The target is a thioesterase domain-containing protein from Pseudomonadota.

Target sequence: MDIPAGFEPATFTPGFLDHGGPYYLGAALDGVRVVGLAVCPHHINYQDAAHGGVISTFADVALSHAVYDAERPRLTPSTVTLTVNYLSAARLDDWLEARARIDRLGGRTAYCSGGIWRGEEQVATMSGVFAFKR

Starting minibinder sequence: SRFEELADAFFAKYDEAVRRKGGALTLSEARDVVRAFAKEVEPQLDTPAAYRLYDILSIVLDRSKEPLSSEEFRRQFRALAQ

The two are predicted to dock like this:
């Protein structure tokens, strides 16, 4: 799969995210970097669609990264809530973009929302609440 | 490289803050230097070099004990930058 121009491999903490990825970081959209995911064979469940957990992890990564990257020095977010609505299946070789928005950045809490897109088709909604340290 | 230039500029600012205080900084003071650097020297660029710089600086600050001297900050920074 060819990665779109403007995306670079993301270097996240090794471990669980090695199984959810590979993830990519692109240019900002309305001040928040877009996160990319190439759907690979290891994401695929029984019916040749990406497992819902893959999509949920991708949403969590994108929303938490929006908080992490919101300030300099970076914030350290932890997920409090995550809600994902799965609107259509993601399939092998799909290129997915998570487009996050920070709805409110408080002193210790961030409220975020967005969507996951395949081209012009929205495959999921996402929202979350994050606690963070400065 | 651009990354090395940004790092040198940051540590010049950190050195000045240490000199002004007369000693190693608390973590709060160190975070203030990073914040000021982001606003004054490299506030708006979303380049790979700047992303990497702030990522490493933030990791060091998250791991460090205070007080944080220029020498110790550089040591930890270099270890992560390799």
């Amino acid at each position: 799969m060819d990665i779109p121009a403007g995306f670079e491999p993301a270097t996240f903490t090794p471990g669980f995210l090695d199984h959810g990825g590979p993830y990519y970081l692109g240019a900002a959209l309305d001040g928040v970097r877009v996160v990319g995911l190439a759907v690979c064979p290891h994401h695929i469940n029984y019916q040749d669609a990406a497992h819902g957990g893959v999509i949920s992890t991708f949403a969590d990564v994108a929303l938490s990264h929006a908080v992490y990257d919101a300030e300099r020095p970076r914030l350290t977010p932890s997920t409090v809530t995550l809600t994902v609505n799965y609107l259509s299946a993601a399939r092998l070789d799909d290129w997915l973009e998570a487009r996050a928005r920070i709805d409110r950045l408080g002193g210790r809490t961030a409220y975020c929302s967005g969507g996951i897109w395949r081209g012009e088709e929205q495959v999921a909604t996402m929202s979350g609440v994050f606690a963070f340290k400065r | 490289s651009r990354f090395e230039e940004l790092a040198d500029a940051f540590f010049a600012k950190y050195d000045e803050a240490v000199r002004r205080k007369g000693g190693a900084l608390t973590l709060s003071e160190a975070r203030d230097v990073v914040r000021a650097f982001a606003k004054e020297v490299e506030p708006q660029l979303d380049t790979p070099a700047a992303y990497r710089l702030y990522d490493i600086l933030s990791i060091v600050l998250d791991r460090s004990k205070e007080p944080l001297s220029s020498e110790e900050f550089r040591r930890q920074f270099r270890a992560l930058a390799q």

All structures and binding effects here are computed estimates that still need testing at the bench.

Trial 1 is Arg31Tyr + Asp46Ser. Binder Arg31, in helix 2, rests against target Pro73 and Arg134, while loop residue Asp46 holds target Arg33 through a salt bridge and a backbone hydrogen bond. The pair is predicted to leave a far weaker binder. No reliable pose emerges, though serine cannot keep the salt bridge. The starting sequence remains the working design.

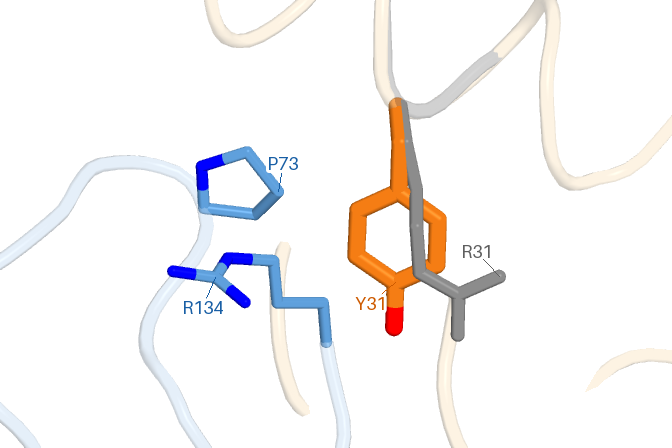
Arg31Tyr overlaid on the earlier pose, with the old side chain gray, the new one orange, and target Pro73 and Arg134 blue. Dashes in these pictures mark polar contacts in a single prediction; some don't hold up in repeat predictions, and the text doesn't count them.

Trial 2 is Asp46Asn + Tyr51Leu. Binder Asp46 pairs with target Arg33. Tyr51, in binder helix 3, lies against target Leu25, Arg33, His65 and Arg74 and hydrogen-bonds to the histidine. Note: these replacements are expected to weaken the complex greatly. The new contacts are uncertain, and losing either the charge or the aromatic ring could matter.

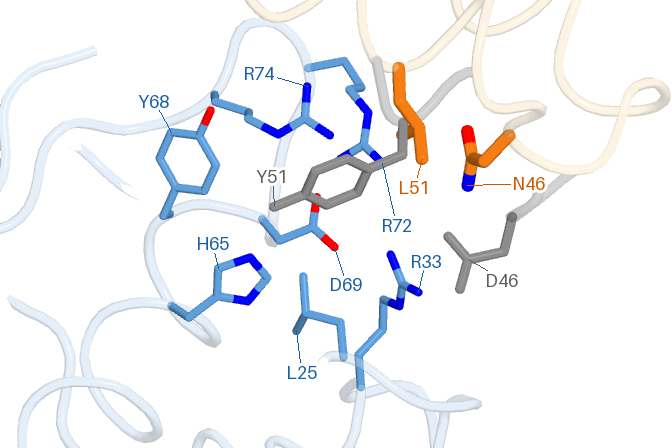
Tyr51Leu + Asp46Asn, with target residues including Leu25, Arg33, His65 and Arg74.

Trial 3 is Tyr51Asp + Ser58Trp. Binder Tyr51 occupies the patch around target His65, and Ser58 hydrogen-bonds to the backbone of target Arg74. If the binder takes on both, its engagement will likely be severely impaired. It cannot be placed with confidence. Tryptophan may be too bulky for the serine's site, but the two effects are not separated.

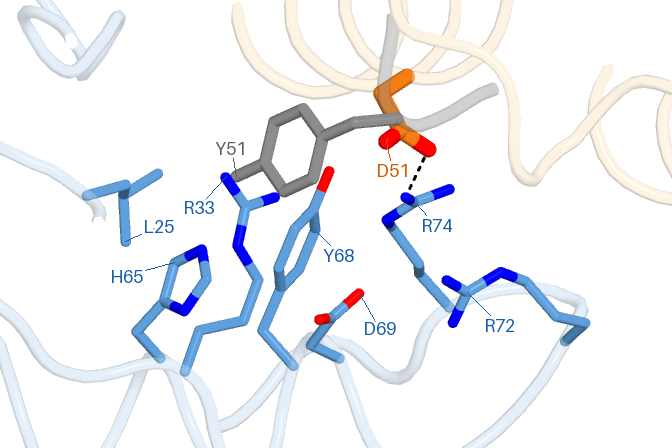
Tyr51Asp, with target residues including Arg33, His65, Asp69 and Arg74.

Trial 4 is Arg35Glu + Tyr54Phe. Binder Arg35, in helix 2, grazes target Arg72 and Pro73. Tyr54, in helix 3, leans on target Arg72 and has a backbone hydrogen bond to target Arg74. The computed binding verdict is strongly unfavorable. Without a dependable pose, the charge reversal and the missing hydroxyl both remain possible causes.

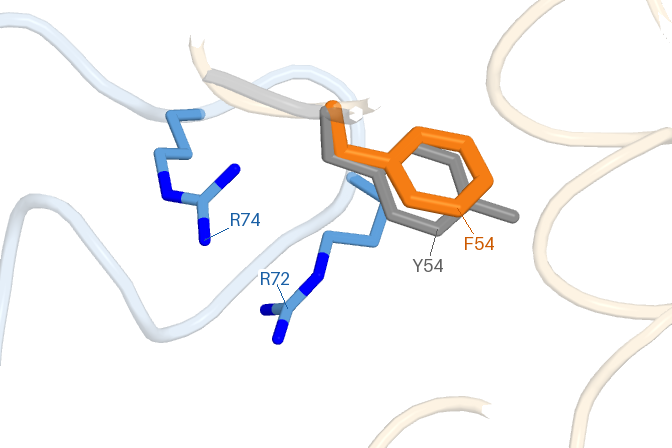
Tyr54Phe overlaid on the earlier pose, beside target Arg72 and Arg74.

Trial 5 is Arg31Glu + Arg35Asp. Both binder arginines sit by target Pro73, with the first also reaching target Arg134. In this model, the pair appears to leave the binder far worse at binding. Its placement is unresolved, but the result suggests that nearby target arginines are not enough to make acids suit helix 2.

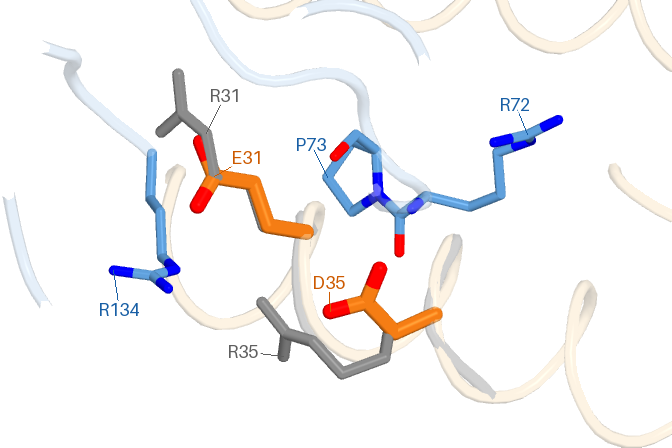
Arg31Glu + Arg35Asp overlaid on the earlier pose, near target Arg72, Pro73 and Arg134.

Trial 6 is Tyr51Trp + Asp55Tyr. From binder helix 3, Tyr51 hydrogen-bonds to target His65 and Asp55 to target Tyr68. Here is the call: predicted binding is sharply down. No trustworthy arrangement results. Two enlarged side chains a turn apart may crowd this face of the helix.

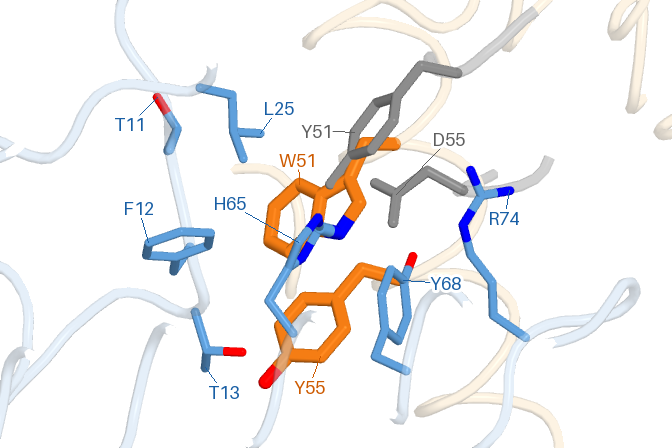
Tyr51Trp + Asp55Tyr, with target residues including Thr11, His65, Tyr68 and Arg74.

Trial 7 is Tyr54Phe + Asp62Leu. Binder Tyr54 contacts target Arg72 and Arg74, while Asp62, farther along helix 3, only brushes target Thr76. The pair leaves a weaker binder in the prediction. Both replacements remove polar groups, which may suit this polar surface poorly, although the pose is too uncertain to tell.

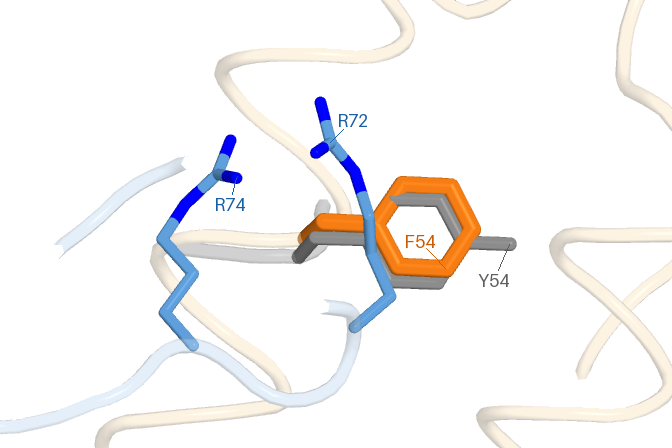
Tyr54Phe beside target Arg72 and Arg74.

Trial 8 is Leu61Val + Asp62Ser. In binder helix 3, Leu61 rests on target Pro73 and Asp62 lies at the edge of target Thr76. Note: a much weaker complex is expected. There is no firm geometry to inspect. Valine's shorter reach and lower helix preference could contribute, as could the lost charge.

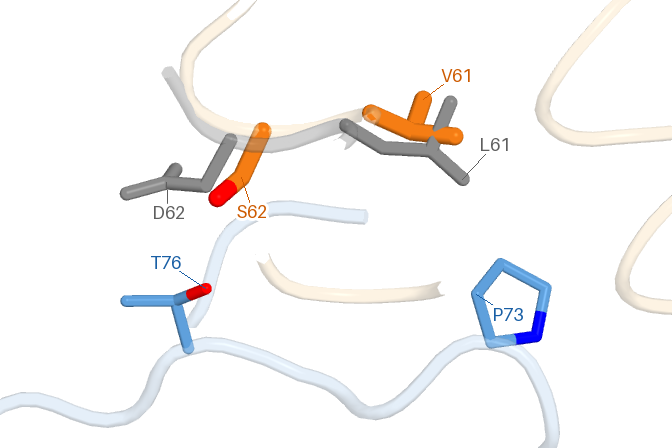
Leu61Val + Asp62Ser overlaid on the earlier pose, near target Pro73 and Thr76.

Trial 9 is Tyr51Asp + Leu80Arg. Binder Tyr51 touches target Leu25, Arg33, His65 and Arg74, whereas Leu80, in helix 4, has no consistent target contact. If the binder takes on this pair, its engagement will likely be greatly enhanced. Both replacements enter the working design.

Binder Asp51 forms salt bridges with target Arg33 and Arg74, which plausibly outweigh repulsion from nearby target Asp69. Binder Asp46 gains packing against target Arg33 and a salt bridge to target Arg72, and binder Asp55 settles against target Tyr68. Binder Tyr54 loses its backbone hydrogen bond. Arg80 still makes no steady contact, so the contacts point toward Asp51, although neither replacement is tested alone. The same aspartate appears in trial 3, suggesting that Trp58 is harmful there or that Arg80 helps indirectly here.

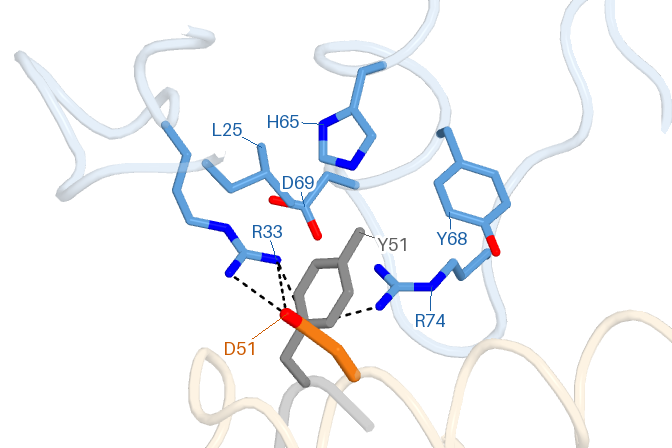
Tyr51Asp, with target Leu25, Arg33, His65, Tyr68, Asp69 and Arg74.

Trial 10 is Asp55Pro + Leu61His. Binder Asp55 now contacts and hydrogen-bonds to target Tyr68 and forms a salt bridge with target Arg74, while Leu61 just skims target Pro73. Looking at this pair, the predicted verdict is strongly unfavorable. The binding mode is unclear, but proline cannot supply the carboxylate's interactions and may distort helix 3.

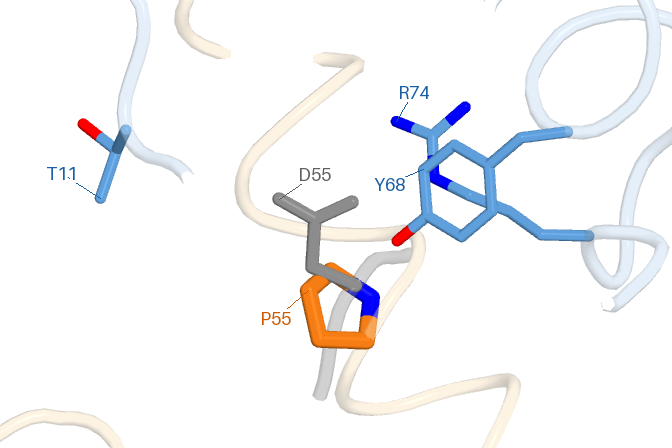
Asp55Pro overlaid on the earlier pose, near target Thr11, Tyr68 and Arg74.

Trial 11 is Arg35Pro + Leu61Val. Both binder residues lightly touch target Pro73, and Arg35 also grazes target Arg72. In this model, the binder appears far worse at binding, with no settled pose. Such slight contacts hardly explain the loss. Proline may disrupt helix 2, though Val61, shared with trial 8, is also suspect.

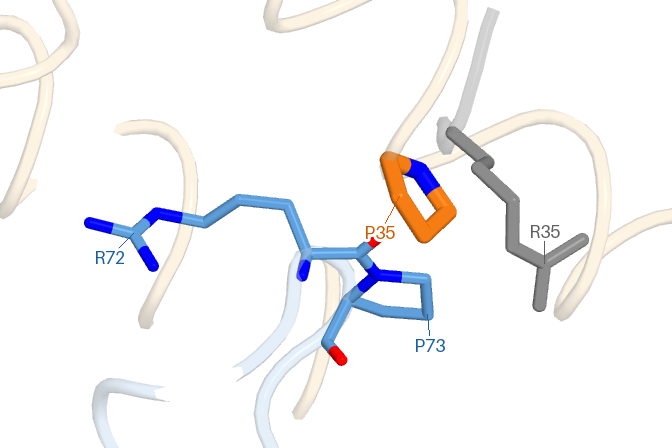
Arg35Pro overlaid on the earlier pose, beside target Arg72 and Pro73.

Trial 12 is Arg35Tyr + Asp55Leu. Binder Arg35 sits at the fringe of target Arg72 and Pro73, while Asp55 bonds with target Tyr68 and Arg74. Here is the call: computed binding is far down. No convincing pose is found. Leucine is similar in size to aspartate but nonpolar, so, as in trial 10, losing the carboxylate is a plausible cause.

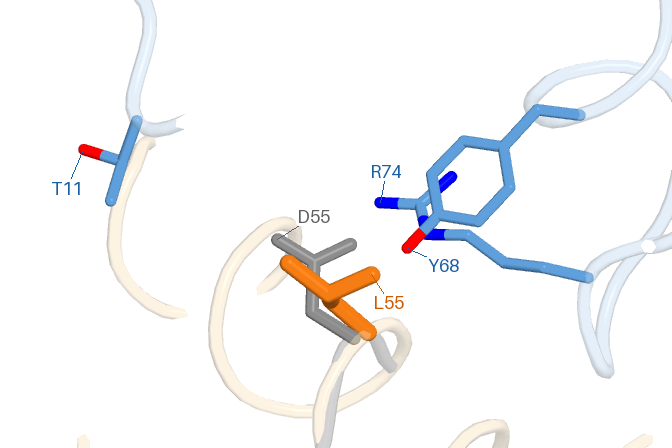
Asp55Leu overlaid on the earlier pose, near target Thr11, Tyr68 and Arg74.

Trial 13 is Arg31Lys + Leu45Lys. Binder Arg31 lies against target Pro73 and Arg134, and loop residue Leu45 scarcely reaches target Arg72. The pair is predicted to leave a stronger binder, and both lysines join the working design.

Lys31 keeps the contact with target Pro73 and hydrogen-bonds to the backbone of target Arg134, while binder Arg35 now rests on the same proline. Lys45 brings a like charge close to target Arg72. A closer fit along helix 2 may explain the gain, but the two replacements are not separated.

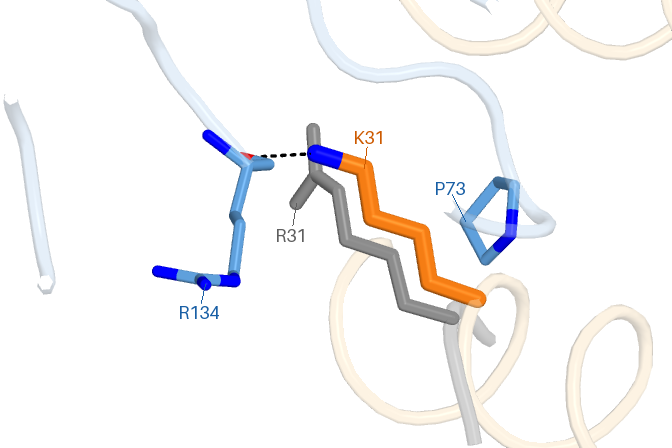
Arg31Lys beside target Pro73 and Arg134.

Trial 14 is Lys31Arg + Asp46Arg. Binder Lys31 contacts target Pro73 and the Arg134 backbone, and Asp46 bridges target Arg33 and Arg72. Note: these replacements are expected to weaken the complex greatly. Arg31 retains the proline contact but loses the hydrogen bond. Arg46 gains a salt bridge to target Asp69, yet sits near target Arg33, Arg72 and Arg74, where repulsion probably outweighs that gain.

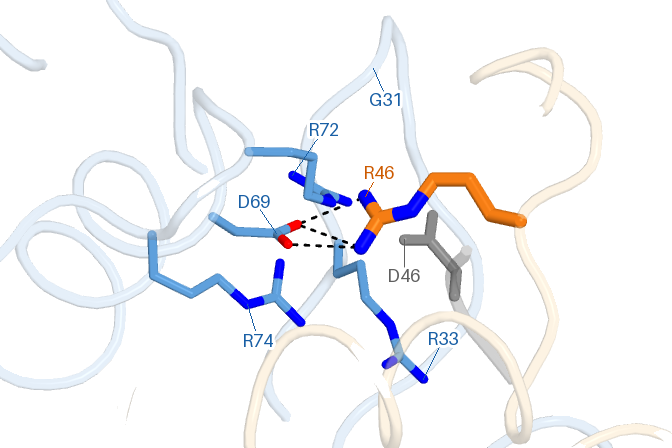
Asp46Arg, with target Gly31, Arg33, Asp69, Arg72 and Arg74.

Trial 15 is Asp46Glu + Tyr54Gln. Binder Asp46 pairs with target Arg33 and Arg72, while Tyr54 lies against target Arg72 and Arg74. If the binder takes on both, its engagement will likely be badly impaired. Glu46 still touches target Arg33 but loses the salt bridges and backbone hydrogen bond, and Gln54 keeps only target Arg72. Charge alone seems insufficient at position 46, where the extra methylene may misplace the carboxylate.

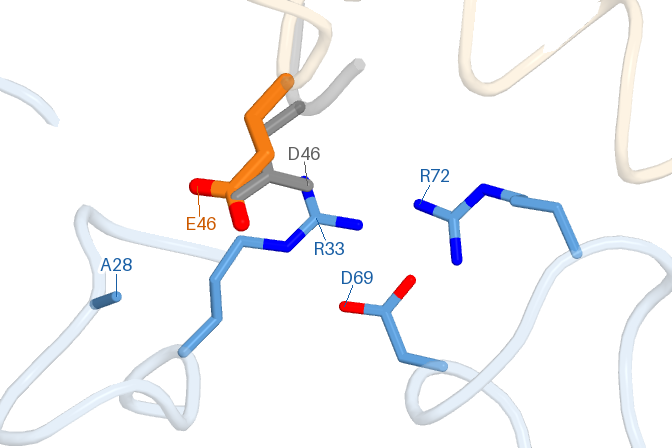
Asp46Glu, with target Ala28, Arg33, Asp69 and Arg72.

Trial 16 is Asp46Gly + Tyr54Phe, at the same binder positions facing target Arg33, Arg72 and Arg74. The modelled binding verdict is unfavorable. Gly46 hardly reaches target Arg33, and Phe54 contacts target Arg72 but not Arg74. The loss is milder than in trial 15, perhaps because the ring survives or because glycine leaves no unpaired acid beside target Asp69.

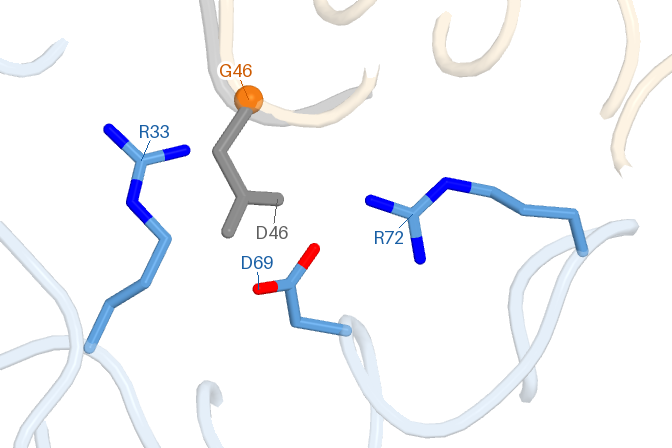
Asp46Gly, with target Arg33, Asp69 and Arg72.

Trial 17 is Lys45Thr + Ser58Gln. Binder Lys45 sits near the positive charge of target Arg72, and Ser58 rests against target Arg74. In this model, the binder appears about as good at binding as before. Thr45 touches target Arg72 and makes a backbone hydrogen bond with it. Gln58 contacts target Arg74 and Thr76 and hydrogen-bonds to that arginine's backbone. The contacts do not explain why no clear gain follows, and the working design is unchanged.

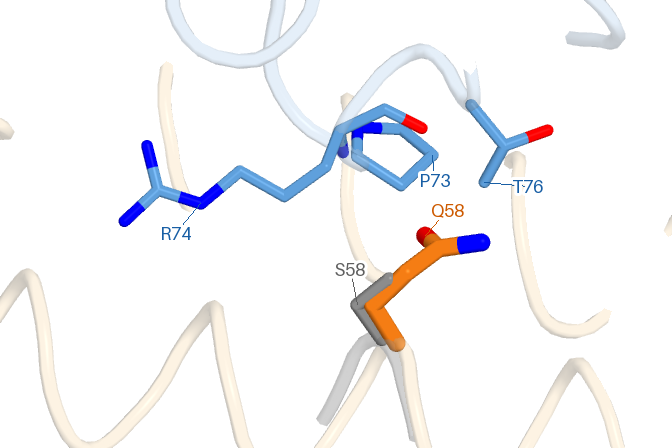
Ser58Gln beside target Pro73, Arg74 and Thr76.

The best of the series carries Arg31Lys + Leu45Lys + Tyr51Asp + Leu80Arg. Its interface is modelled with confidence, and its predicted binding is far better than that of the starting design.

Final sequence: SRFEELADAFFAKYDEAVRRKGGALTLSEAKDVVRAFAKEVEPQKDTPAADRLYDILSIVLDRSKEPLSSEEFRRQFRARAQ

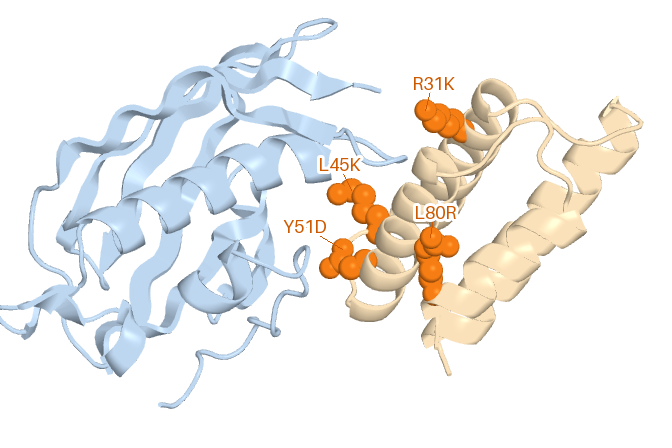
The final complex, with the target pale blue, the binder pale orange and side chains that differ from the start as orange spheres.

For this target, the predictions favor short acidic side chains facing its Arg33, Arg72 and Arg74. Binder Asp46 and Asp51 bridge these arginines, Asp55 links target Tyr68 and Arg74, and Asp62 pairs with target Lys133. Tyrosine at binder position 54 lies against target Arg72 and Arg74. Along binder helix 2, Lys31, Val34, Arg35 and Ala38 cover the target's Arg72 and Pro73, with the lysine also reaching the backbone of target Arg134. Binder positions 45 and 58 appear more tolerant, accepting threonine and glutamine together.

The predictions disfavor lengthening, removing or reversing the acid at binder position 46, losing the acid at 55 or 62, and replacing Tyr54. They also argue against acids at 31 and 35, proline in the contacting helices, valine at 61, and bulky aromatics at 51, 55 or 58. Because every trial pairs two replacements, each of these single-position preferences remains an inference.